The target was a replicator initiation protein, or possibly one domain of it. Its site combined strands, helices and loops, with hydrophobic side chains interspersed among polar and charged ones.

Target sequence: MTVIFKEIEAFNKGHRDSIFILKSSLNKIKRGHSMLEVGTLGVLVVDSPQKTHEYIDMVNKHGEDYALGIILGYPPECVLSFTRATLSERKHFGNLSAGSFSFMCPEELKDYAVNYMKDRYGLESQFII

The starting binder was a nanobody (VHH), numbered sequentially along the chain, as was the target: QVQLVETGGGLVQPGGSLRLSCTASGFTFSDSTMNWVRQAPGKGLEWLSSINDIGSATLYADSVKGRFTISRDNAKNTLYLQMNSLQPDDTAVYFCAKEDRRYIHPIIEYWGQGTQVTVSS

All structures and outcomes here were computed, and none was measured in an experiment. Each round was made on, and compared with, the best design so far, called the template.

Round 1 made p.Asp53Ser in CDR2, and predicted binding was essentially unchanged. Asp53 had only grazed target Lys91, and serine found no steady partner. Hydrogen bonds appeared elsewhere, to target Asn95 and Ile129, while some packing on target Met104 was lost. The starting design remained the template.

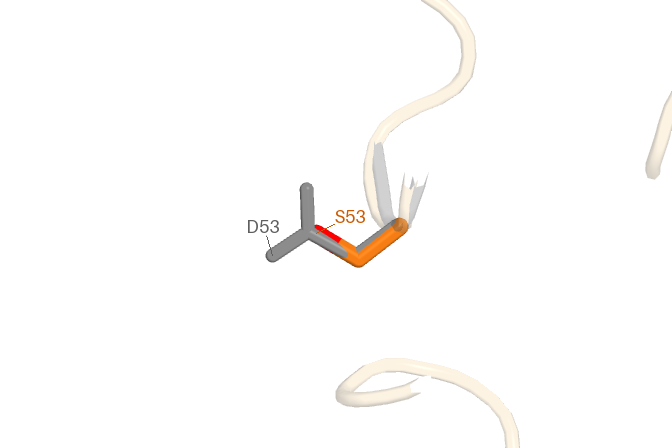
The p.Asp53Ser substitution is shown with the old side chain gray and the new one orange; target residues, blue in close-ups, were too distant to draw. Dashes in these pictures mark polar contacts in a single prediction; the text follows the consensus of the predictions, so the two can differ.

In round 2, p.Pro106Asp in CDR3 was predicted to diminish binding. Proline had rested against target Phe103 and Met104, and the variant could not be placed reliably. A charge probably suited this hydrophobic patch poorly, and the loop may also have missed proline's rigidity.

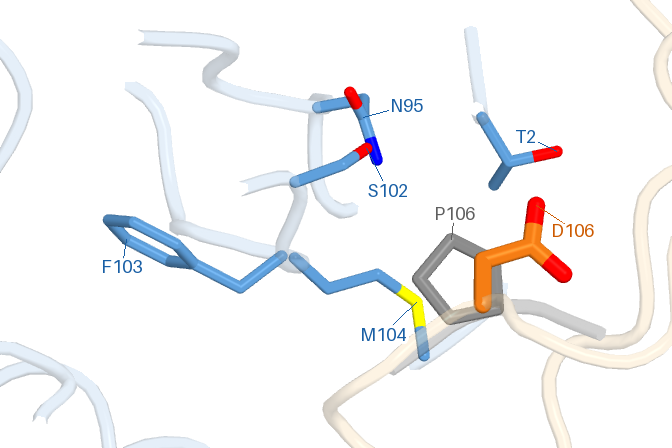
The p.Pro106Asp substitution is shown near target Asn95, Phe103 and Met104.

With p.Tyr103Gly in round 3, predicted affinity decreased. This CDR3 tyrosine had nestled against target Phe20, Val38 and Leu68. The glycine variant had no dependable binding orientation, plausibly because it lost that packing and loosened the loop.

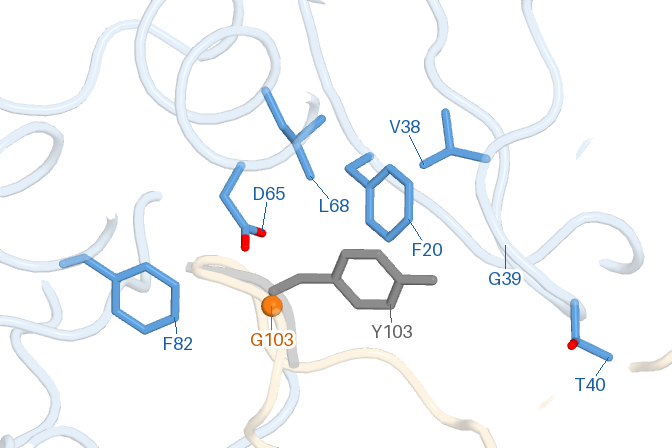
Target Phe20, Val38 and Leu68 are drawn around p.Tyr103Gly.

Round 4 tried p.Asp53Gly, which left predicted binding about the same. The marginal contact with target Lys91 disappeared again, suggesting that it had contributed little.

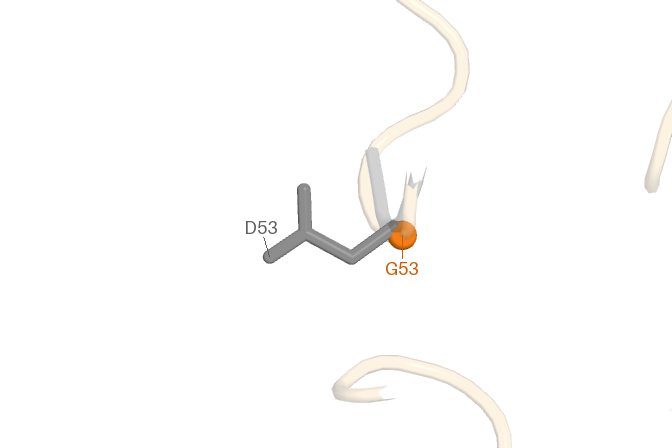
The p.Asp53Gly substitution is shown with no target residue close enough to draw.

Round 5 introduced p.Thr33Phe in CDR1, and predicted binding was greatly improved. Threonine had made no steady contact, whereas phenylalanine packed against target Asn95 and Ile129. Binder Asn52 also gained packing and a hydrogen bond at target Ile129, and binder Glu99 hydrogen-bonded to target Asn95. The larger ring probably filled a gap and steadied these polar contacts. This design became the template.

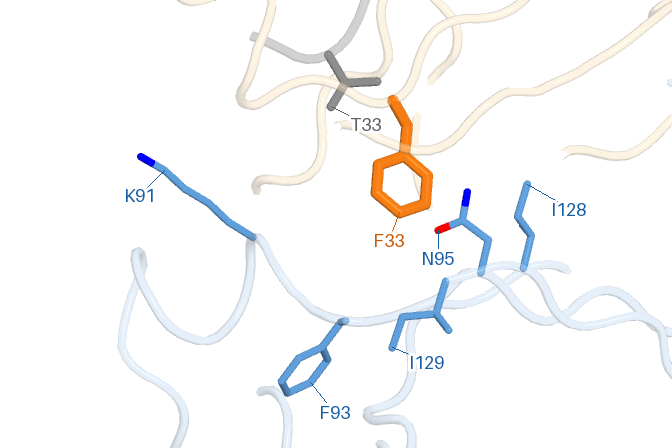
The p.Thr33Phe substitution is shown with target Asn95, Ile128 and Ile129.

In round 6, p.His105Lys in CDR3 made no appreciable difference to predicted affinity. Histidine had hydrogen-bonded to target Glu7 and packed against Glu7, Phe20 and Tyr74. Lysine preserved the packing, formed a salt bridge with Glu7 and hydrogen-bonded to the Phe20 backbone. The cost of partly burying a charge may have offset these gains, and the substitution was not kept.

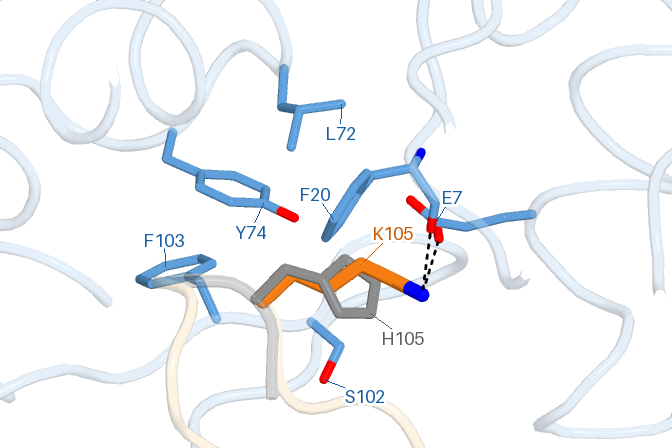
Target Glu7, Phe20 and Tyr74 are drawn around p.His105Lys.

Round 7 combined p.Phe33Thr + p.His105Asn, and predicted affinity decreased sharply. No reliable complex emerged. Reverting position 33 removed the ring that had helped in round 5, while the shorter asparagine may have fallen short of target Glu7, Phe20 and Tyr74. Its own share of the loss could not be separated.

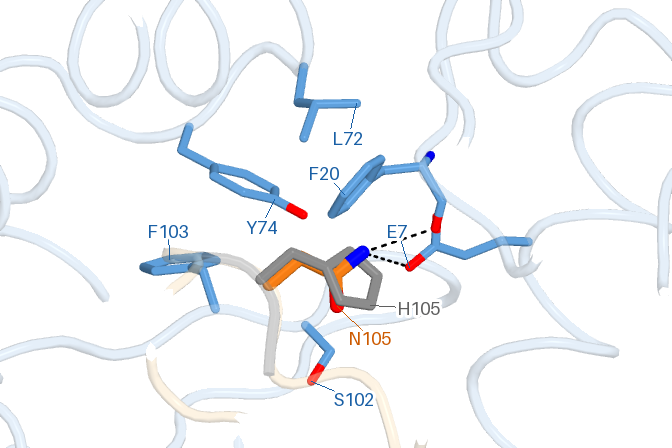
The p.His105Asn substitution is shown near target Glu7, Phe20 and Tyr74.

Round 8 reversed a CDR3 charge with p.Arg102Glu, and predicted binding was effectively unchanged. Arginine had only brushed target Asp65, Phe82 and Arg90, and glutamate stayed in faint contact with the latter two. Charge seemed to matter little here, and the template kept arginine.

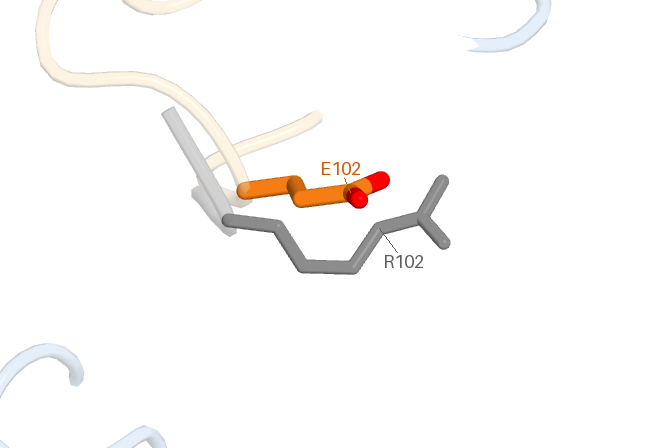
The p.Arg102Glu substitution is shown with no target residue within drawing distance.

In round 9, p.Glu99His in CDR3 was expected to reduce affinity substantially. Glutamate had hydrogen-bonded to target Asn95, which histidine hardly reached. Binder Phe33 and Arg101 also lost their contacts with Asn95, and new ones at target Arg90 and Leu72 did not compensate. The carboxylate therefore appeared to organize a small network around Asn95.

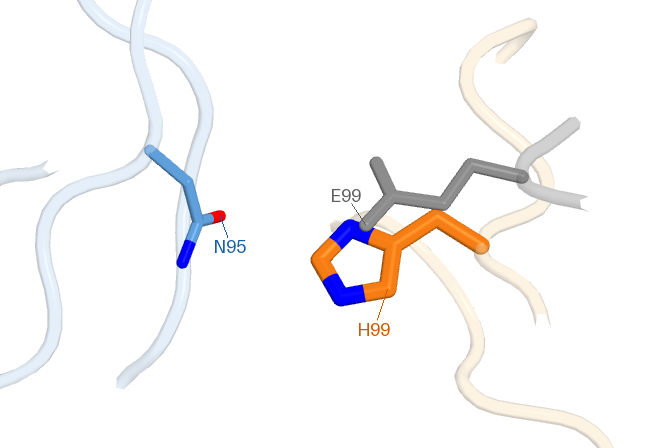
Target Asn95 is drawn beside p.Glu99His.

Round 10 made p.Pro106Tyr + p.Glu109Phe, both in CDR3, and predicted binding was strongly reduced. Proline had packed against target Phe103 and Met104, and glutamate against target Leu41, but the variant's placement was uncertain. The bulky rings may have crowded the interface or reshaped the loop, though neither could be blamed individually.

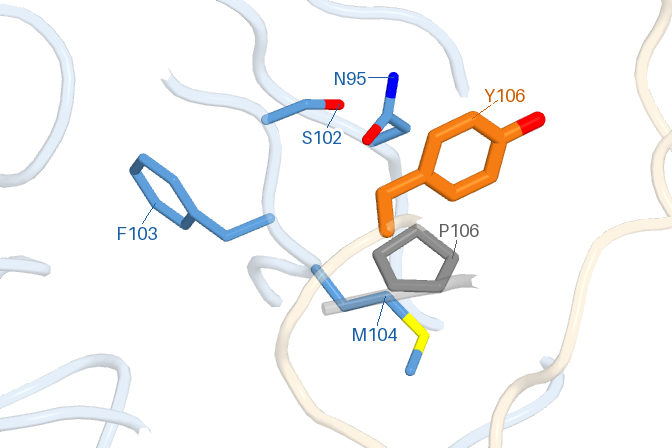
The p.Pro106Tyr substitution is shown with target Asn95, Phe103 and Met104.

With p.Glu109Asp in round 11, predicted affinity held steady. The shorter acid traded packing against target Leu41 for light contact with Leu22 and Leu41. Meanwhile, binder Pro106 gained packing on target Asn95, and binder Ile107 on target Ile21, perhaps balancing the loss. The template was retained.

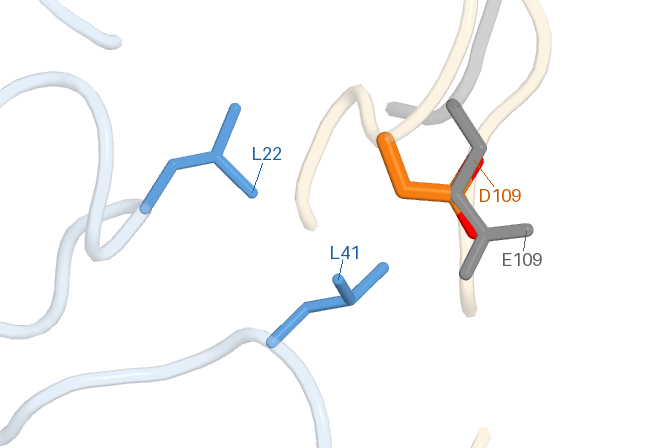
Target Leu22 and Leu41 are drawn near p.Glu109Asp.

Round 12 tested p.Asp53Thr, with no real change in predicted binding. Like serine and glycine, threonine gave up the faint contact with target Lys91 and found no lasting replacement. It was not carried forward.

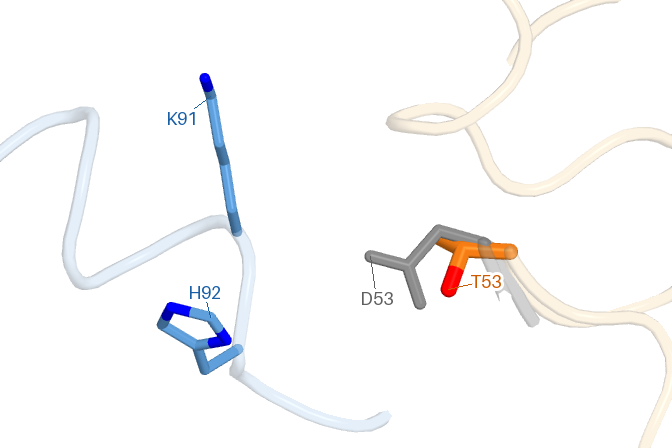
The p.Asp53Thr substitution is shown near target Lys91 and His92.

Round 13 paired p.Ala57Ser + p.His105Lys, a combination predicted to boost binding. In CDR2, serine lay against target Ile128 as alanine had. Lysine again kept histidine's packing and added the salt bridge to target Glu7 and the hydrogen bond to the Phe20 backbone. Since lysine alone had been neutral on this template, the gain seemed to require serine, by itself or together with lysine, although the contacts did not show why. Both substitutions entered the template.

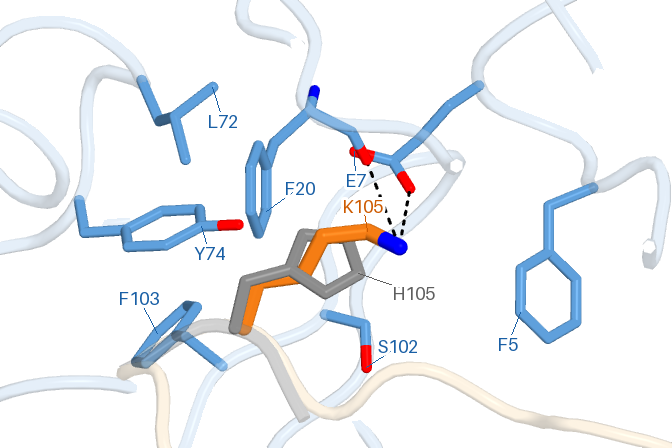
The p.His105Lys substitution is shown with target Phe5, Glu7, Phe20 and Tyr74.

In round 14, p.Ser50Trp in CDR2 was predicted to diminish binding markedly. Serine had skimmed target Ile128, and tryptophan only skimmed Ile129. Binder Asn52 lost its packing on Ile128 and its hydrogen bond to Ile129, and binder Phe33 came off target Asn95. Although binder Trp47 gained contact with target Met1, the large indole at position 50 probably pushed more useful partners apart.

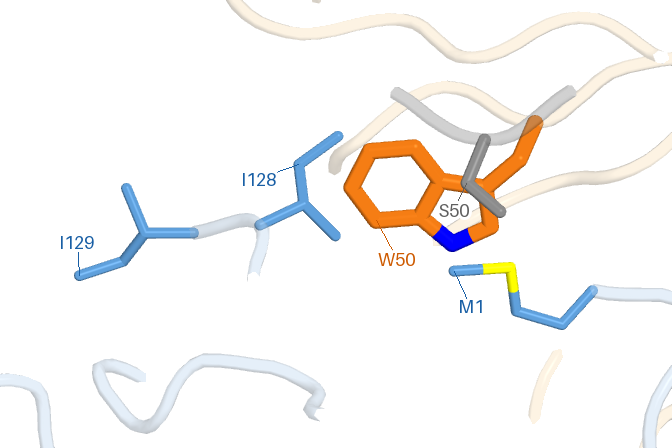
Target Met1, Ile128 and Ile129 are drawn around p.Ser50Trp.

Round 15 applied p.Glu109Asp to the current template, and predicted affinity increased. Here glutamate had scarcely reached target Leu41, while aspartate packed against it. Binder framework residues Val37 and Trp47 gained packing on target Ile4 and Val3, respectively, and binder Ser57 hydrogen-bonded to the target's Ile129 backbone. The contrast with round 11 suggested that the shorter side chain allowed a closer fit once Ser57 and Lys105 were present. This variant became the template.

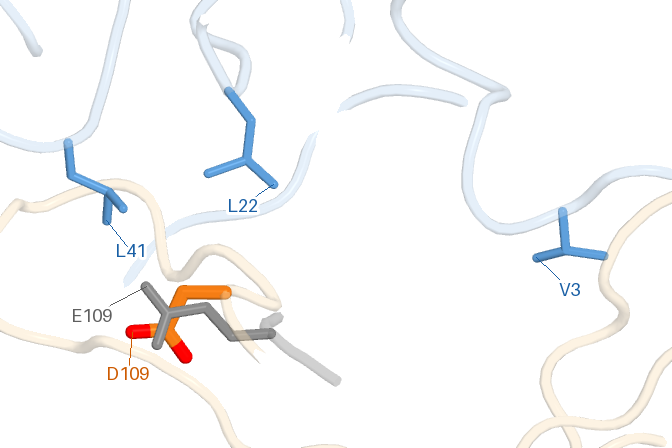
The p.Glu109Asp substitution is shown with target Val3, Leu22 and Leu41.

Round 16 introduced p.Asp31Ile + p.Leu59Gln, and predicted binding was much reduced. In CDR1, isoleucine could not maintain aspartate's salt bridge with target Lys91. In CDR2, leucine had lain along target Gln126, Phe127 and Ile128, whereas glutamine packed against and hydrogen-bonded to Gln126 alone. Binder Phe33 and Asn52 also lost packing at the target's C-terminal end. Either substitution, or both, could have caused the decline.

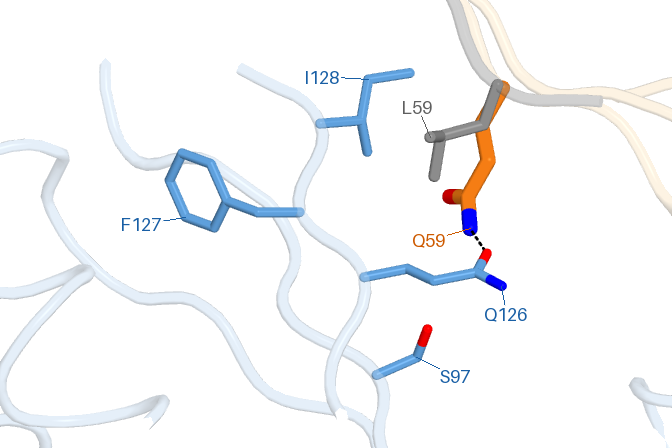
Target Gln126, Phe127 and Ile128 are drawn beside p.Leu59Gln.

In round 17, p.Arg102Phe was expected to reduce affinity severely. Arginine had made only glancing contacts with target Thr40, Leu41, Phe82 and Arg90, yet the variant could not be positioned with confidence. Those contacts did not explain the loss. As glutamate had been tolerated on an earlier template, a rigid hydrophobic ring was a likelier problem than the missing positive charge.

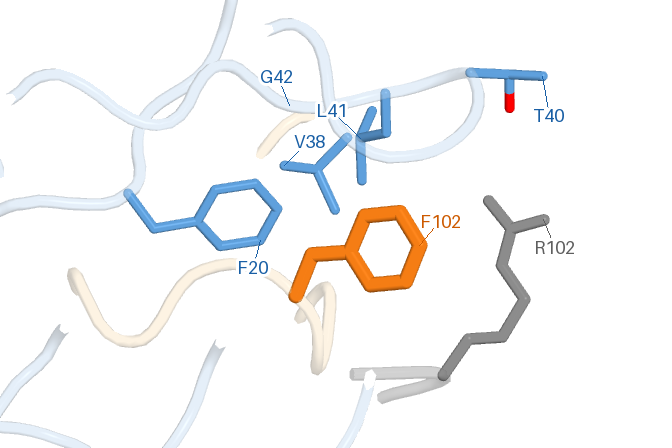
The p.Arg102Phe variant is overlaid on the template's pose, near target Phe20, Val38, Thr40 and Leu41.

The best design came from round 15 and carried p.Thr33Phe + p.Ala57Ser + p.His105Lys + p.Glu109Asp. Its predicted binding was greatly improved over the start, and its interface was modelled with confidence.

Final sequence: QVQLVETGGGLVQPGGSLRLSCTASGFTFSDSFMNWVRQAPGKGLEWLSSINDIGSSTLYADSVKGRFTISRDNAKNTLYLQMNSLQPDDTAVYFCAKEDRRYIKPIIDYWGQGTQVTVSS

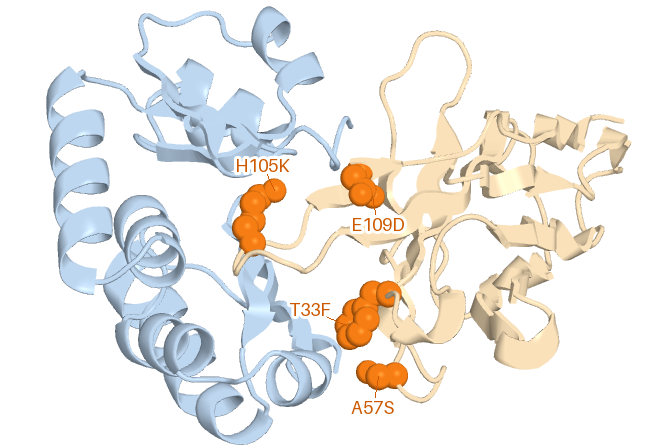
The whole final complex is shown with the target pale blue, the binder pale orange and the side chains that differ from the start as orange spheres.

Overall, the predictions favored a CDR3 that covered the target's hydrophobic surface. Binder Tyr103 supplied a ring for target Phe20, Val38 and Leu68, and binder Pro106 fitted against target Phe103 and Met104. Binder Ile104, never varied, added packing and a backbone hydrogen bond to Met104. Position 105 accepted histidine or lysine facing target Glu7, and aspartate at 109 was preferred only alongside Ser57 and Lys105.

The predictions also favored an aromatic ring at binder position 33 and glutamate at 99, both engaging target Asn95, with binder Asn52, Ser57 and Leu59 holding the target's C-terminal end. An acid at 31 and a hydrophobic side chain at 59 looked worth keeping, though they were tested only together, while position 53 tolerated each small residue tried. The changes to avoid, by these predictions, were stripping the ring from 103, replacing Pro106, putting histidine at 99, and adding bulky aromatics at 50 or 102.